Researcher: The target is the Regulator of ribonuclease activity B domain-containing protein from the Bacteroidota/Chlorobiota group, possibly just one domain of it.

Target sequence: MDYNKRLLRELNARVLELININGNDYESKPIRFHFYSKDENQATNLSIELYEMGGKIKPVVKFEDRWSIVAEFNNIQIEKNDIDNFTDVMVSLAEEFDCSYDGWETEM

Starting nanobody, numbered sequentially along the chain: QVQLVESGGGLVQAGGSLRLSCAASGFAVSLRSMAWYRQAPGKEREWVAAIFARARTAKYADSVKGRFTISRDNAKNTVYLQMNSLKPEDTAVYYCYVFTEEHYWGQGTQVTVSA

Modeller: All structures and outcomes here are computed, and none has been tested at the bench.

Researcher: The first round is R54T, in the binder's CDR2. Does predicted binding increase, decrease or stay unchanged?

Modeller: It decreases, so the starting design remains the parent sequence. Arg54 lies against the target's Ile48 and Glu52, forms a salt bridge with Glu52 and hydrogen-bonds through its backbone to Glu49. With threonine, the model finds no reliable placement for the binder. A short, neutral side chain probably serves this acidic helix poorly.

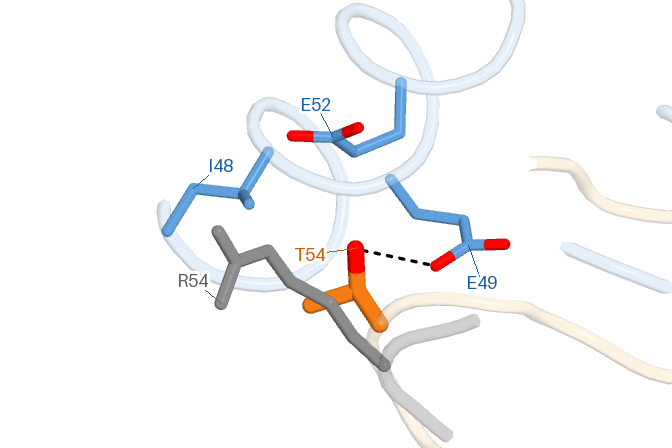
R54T near the target's Ile48, Glu49 and Glu52, with the old side chain gray, the new one orange and target residues blue. Only one of the repeated predictions is pictured each time, with dashes for its possible hydrogen bonds; some don't hold up in repeat predictions, and the text doesn't count them.

Researcher: Does T100G, in CDR3, disrupt the modelled association?

Modeller: No, it strongly promotes it, and T100G enters the parent sequence. Thr100 only grazes the target's Met53 and Gly54. Gly100 makes a backbone-to-backbone hydrogen bond with Met53, and its backbone also bonds to the target's Asn75. Removing the side chain seems to let the loop come closer, although the binder's Arg32 loses its bond to target Glu52, and its Glu101 leaves target Gly54.

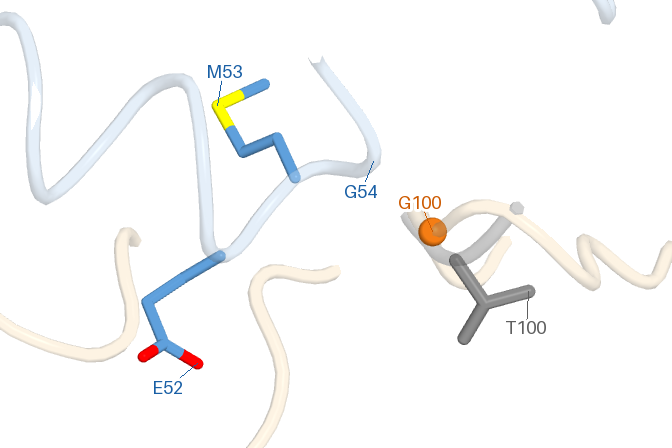
T100G beside the target's Glu52, Met53 and Gly54.

Researcher: Is A58G, in CDR2, expected to make the binder stick better?

Modeller: Yes, predicted binding improves, and the swap is kept. Neither residue touches the target consistently. Elsewhere, the binder's Phe52 gains contact with target Ser92 and its Arg54 bridges to target Glu52, while its Ala55 and Thr57 give up some contacts. Glycine may let the loop resettle, but these mixed changes don't clearly explain the gain.

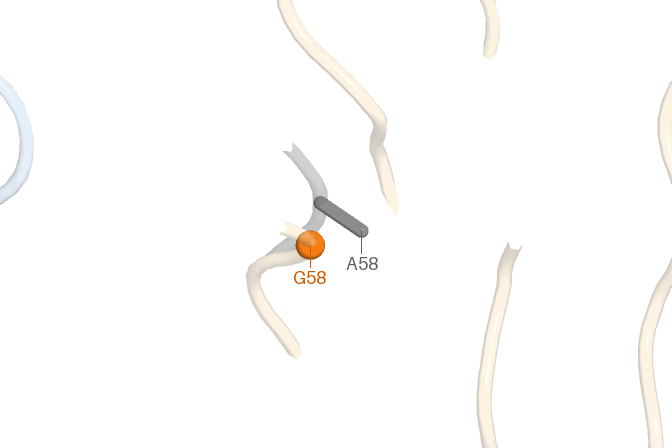
A58G, with no target residue near enough to draw.

Researcher: How does F52I, also in CDR2, compare with the parent sequence?

Modeller: It is predicted to bind far more weakly. The Phe52 ring rests on the target's Met53, Val89, Ser92, Leu93 and Glu96, a largely nonpolar patch spanning two helices. Isoleucine leaves the binding geometry uncertain. It is hydrophobic too, but probably cannot cover the patch as a flat ring does.

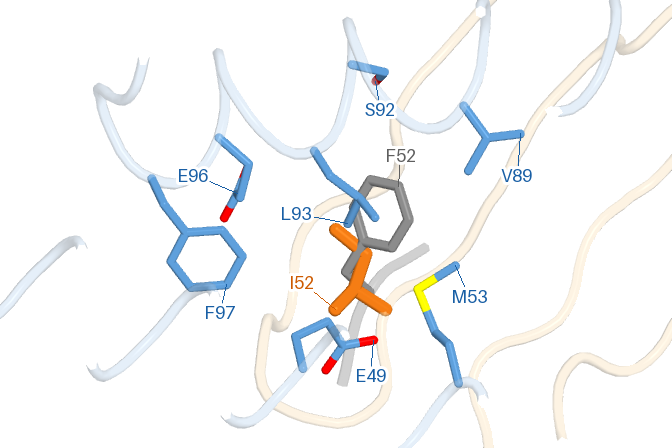
F52I among target residues including Met53, Val89 and Leu93.

Researcher: Is K59I, at the end of CDR2, a predicted improvement?

Modeller: No, a step backward. Lys59 lies along the target's Ser92, Glu95 and Glu96, forming a salt bridge with Glu96. Isoleucine still touches Ser92 and Glu96 but cannot pair with the charge, which is the likely cost. The binder's Ala53 also loses its backbone bond to target Glu49.

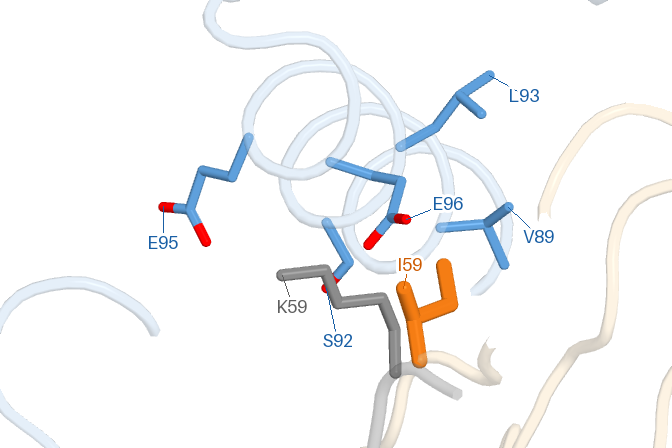
K59I near the target's Ser92, Glu95 and Glu96.

Researcher: How would you classify the effect of F52R?

Modeller: Predicted binding decreases sharply. The ring's contacts give way to a complex the model cannot place with confidence. Although the target has glutamates nearby, a charged side chain is presumably ill-suited to lying over its Val89 and Leu93.

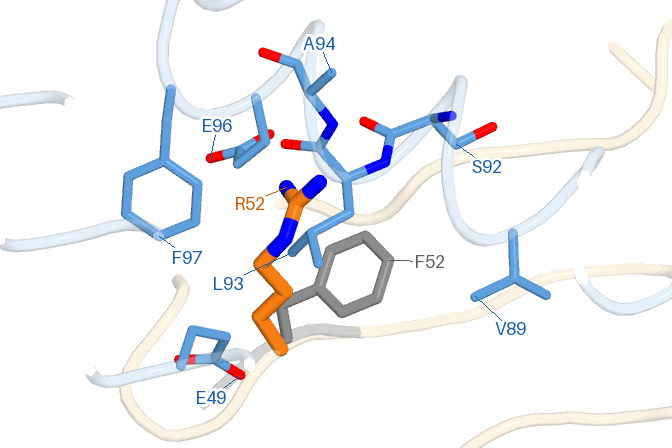
F52R laid onto the earlier design's pose, near the target's Val89, Leu93 and Glu96.

Researcher: Does F52L disrupt the association?

Modeller: Yes, severely, in the prediction. No dependable arrangement replaces the one with phenylalanine on the target's Met53, Val89 and Leu93. Leucine branches farther from the backbone than isoleucine yet also falls short, suggesting that hydrophobicity alone is insufficient.

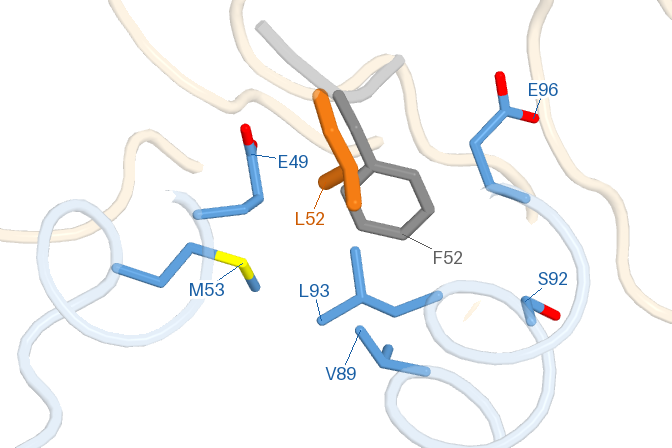
F52L superimposed on the earlier design's pose, near the target's Met53, Val89 and Leu93.

Researcher: Does S33Y, in CDR1, help the binder stick?

Modeller: No, it makes predicted binding much worse. Ser33 hydrogen-bonds to the target's Glu49 and sits against its Met53. With tyrosine the model cannot settle on a complex. The hydroxyl survives, but on a bulky ring that probably has no room here.

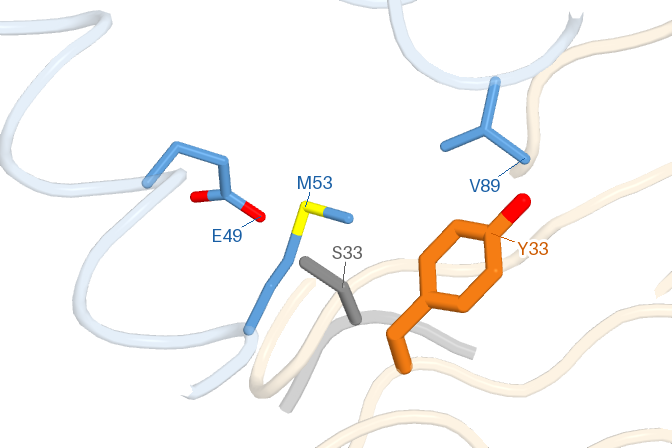
S33Y beside the target's Glu49, Met53 and Val89.

Researcher: Describe how F52N binds relative to the parent sequence.

Modeller: Far more weakly, by prediction, and with no trustworthy binding position. Asparagine is small and polar, so it likely leaves uncovered the target's Met53, Val89 and Leu93, which the ring shields.

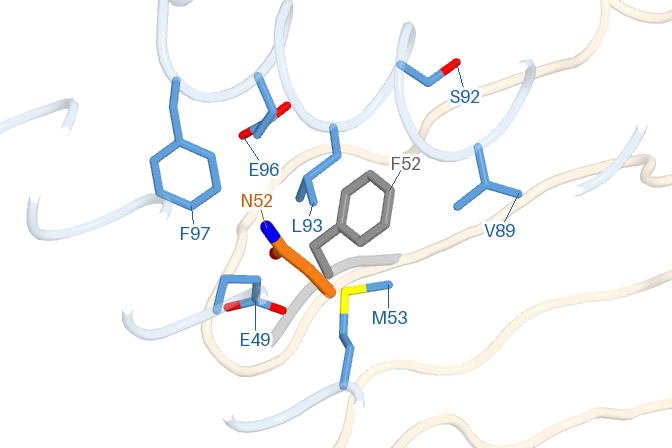
F52N laid onto the earlier design's pose, near the target's Met53, Val89 and Leu93.

Researcher: Is G100M predicted to improve on the parent sequence?

Modeller: No, it is a large step backward. Met100 has a backbone bond to the target's Asn75 but lacks glycine's bond to Met53. The binder's Arg32 regains its bond to target Glu52, as in the threonine version. Both comparisons suggest that a side chain here keeps the backbone away from Met53.

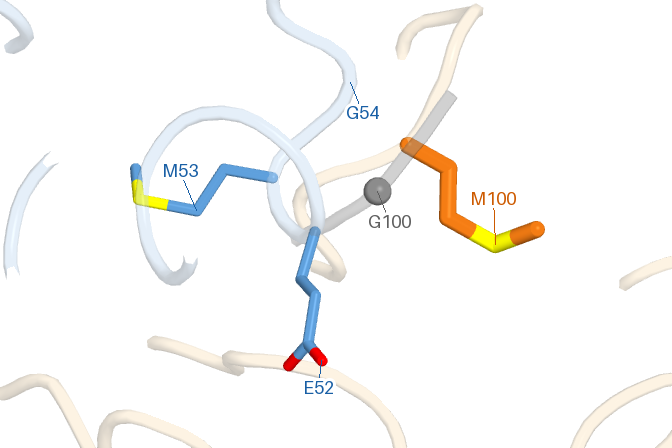
G100M beside the target's Glu52, Met53 and Gly54.

Researcher: Does F99Q, in CDR3, raise or lower binding, or leave it unchanged?

Modeller: It greatly lowers predicted binding. Phe99 nestles against the target's Met53, Phe86 and Val89, all hydrophobic. The glutamine variant has no well-defined docking position, plausibly because a polar amide is a poor substitute for a ring in those surroundings.

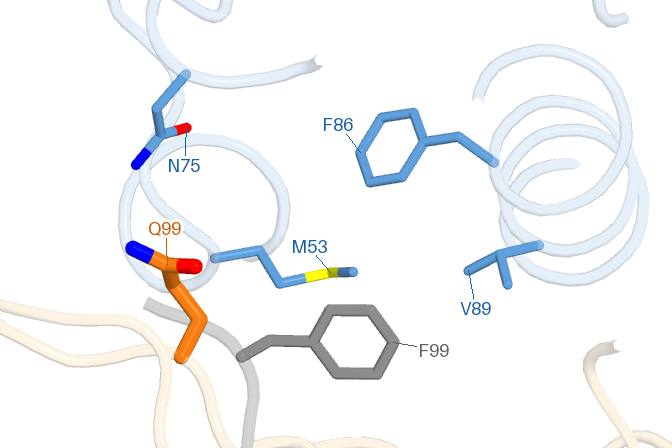
F99Q overlaid on the earlier design's pose, near the target's Met53, Asn75, Phe86 and Val89.

Researcher: Does A55G, in CDR2, disrupt the association?

Modeller: No, it promotes the predicted association and joins T100G and A58G in the parent sequence. Ala55 rests on the target's Glu96, whereas glycine merely brushes Glu96 and Phe97. However, the binder's Thr57 gains a backbone hydrogen bond to Glu96. A more pliable loop may fit the end of this helix better.

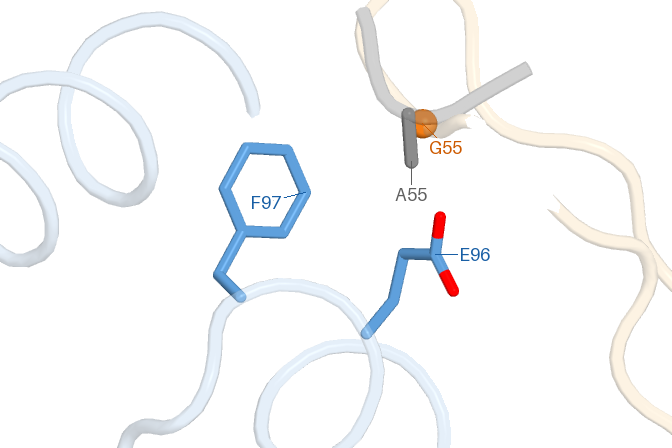
A55G beside the target's Glu96 and Phe97.

Researcher: Does F52W make the binder stick better?

Modeller: No, modelled binding is much worse. Tryptophan retains the target's Met53, Val89, Leu93 and Glu96 but loses Ser92. Other contacts disappear too: binder Ser33 with target Met53, the salt bridge from binder Arg54 to target Glu49, and Thr57's new backbone bond. The larger ring probably pushes its neighbours out of place.

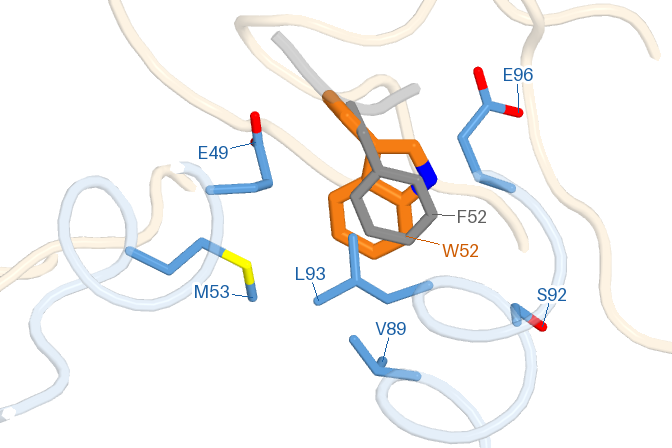
F52W among target residues including Met53, Val89, Ser92 and Leu93.

Researcher: How does F52Y compare with the parent sequence?

Modeller: It is predicted to bind about as well, so phenylalanine stays. Tyrosine preserves most of the packing and adds hydrogen bonds to the target's Ser92 and the backbone of its Val89. Meanwhile, the binder's Glu101 and His103 lose bonds to target Asn75. A six-membered aromatic ring appears to be what fits, with no net benefit from the hydroxyl.

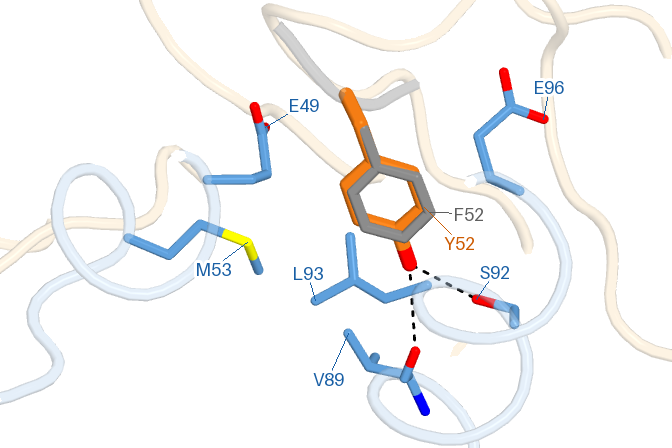
F52Y near the target's Met53, Val89, Ser92 and Leu93.

Researcher: Is S33R an improvement in the prediction?

Modeller: No, a major setback. Arginine replaces serine's hydrogen bond with salt bridges to the target's Glu49 and Glu52, and still touches its Met53. But the binder's Phe52 loses target Ser92 and Glu96, and its Arg54 loses target Ile48. As with tyrosine, bulk seems to be the problem, even with a complementary charge.

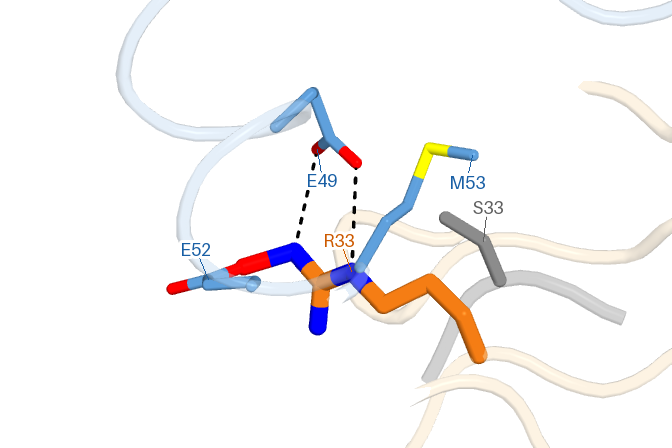
S33R beside the target's Glu49, Glu52 and Met53.

Researcher: How would you classify E101S, in CDR3?

Modeller: Predicted binding is essentially unchanged, and the swap is not kept. Glu101 bonds to the target's Asn75 through its backbone, while serine only skims the target's Met53 and Gly54. The binder's Gly100 and His103 also lose bonds to Asn75, so this edge of the interface appears forgiving.

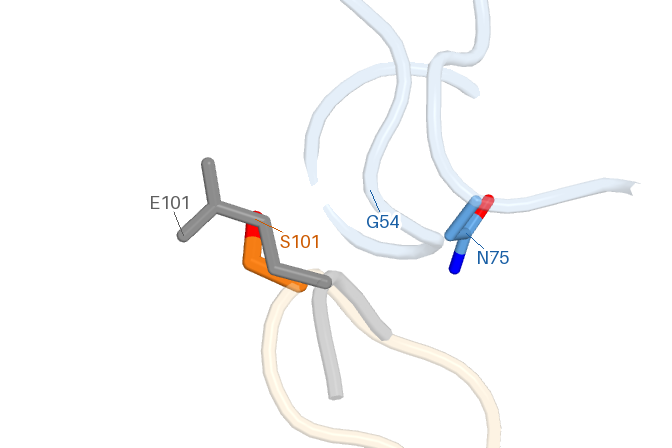
E101S near the target's Gly54 and Asn75.

Researcher: Does K59R disrupt the association?

Modeller: No, the predicted association is about the same, and lysine stays. Arginine keeps the salt bridge to the target's Glu96 and adds a salt bridge and a hydrogen bond with its Glu95, while some CDR3 bonds to target Asn75 are lost or rearranged. Given the isoleucine result, a long, positive side chain seems to be what matters.

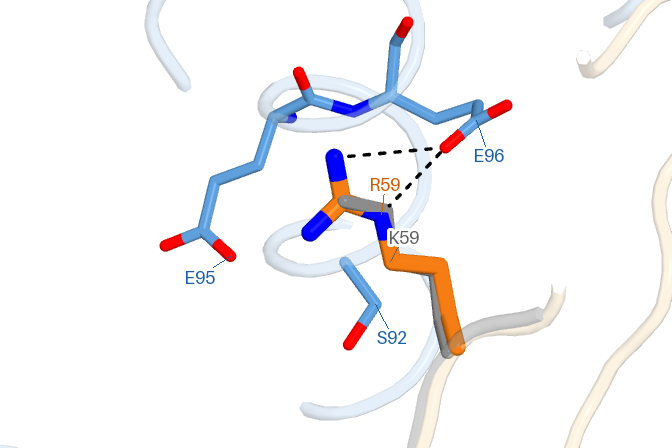
K59R beside the target's Ser92, Glu95 and Glu96.

Researcher: With A55G now in the parent sequence, does F52L make the binder stick better?

Modeller: No, predicted binding is again much worse. Without the ring on the target's Met53, Val89 and Leu93, the binder's placement is uncertain. The extra glycine apparently does not make up for leucine's smaller surface.

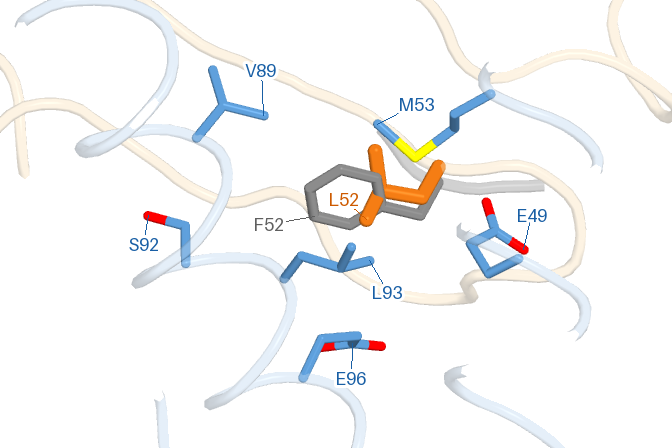
F52L laid onto the earlier design's pose, among target residues including Met53, Val89 and Leu93.

Researcher: Which design comes out best overall?

Modeller: The one carrying A55G+A58G+T100G. It is predicted to bind far better than the starting nanobody, with a confidently modelled interface.

Final sequence: QVQLVESGGGLVQAGGSLRLSCAASGFAVSLRSMAWYRQAPGKEREWVAAIFARGRTGKYADSVKGRFTISRDNAKNTVYLQMNSLKPEDTAVYYCYVFGEEHYWGQGTQVTVSA

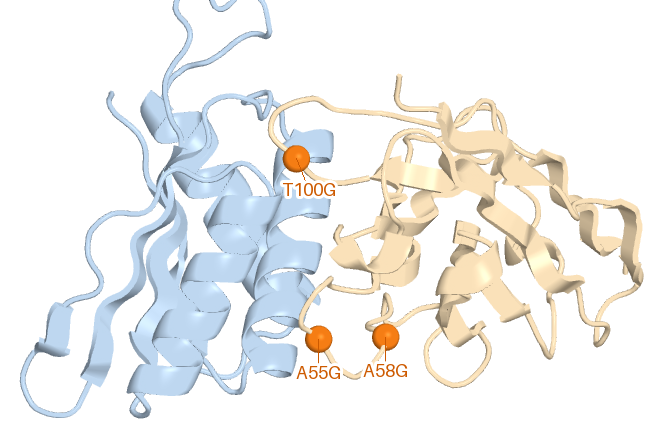
The whole final complex, with the target pale blue, the binder pale orange and the side chains that differ from the start as orange spheres.

Researcher: What does this target want from a binder?

Modeller: The predictions favor aromatic rings on its hydrophobic patch of Met53, Phe86, Val89 and Leu93: phenylalanine or tyrosine at binder position 52, and phenylalanine at 99. Around that patch, they favor long, positive side chains, with Arg54 facing the target's Glu49 and Glu52, and lysine or arginine at 59 facing its Glu96. The binder's framework residues Tyr37, Arg45 and Trp47 also meet the helix carrying target Asn85, but no round tests them.

Elsewhere they favor small residues: serine at binder position 33, and glycine at 55, 58 and especially 100, where the backbone bonds to the target's Met53. Position 101 tolerates serine. The swaps to avoid are bulky ones at 33 or 100, aliphatic, oversized or non-aromatic polar ones at 52, glutamine at 99, and those removing the charge at 54 or 59. Extra salt bridges or hydrogen bonds do not ensure better predicted binding when contacts elsewhere are lost.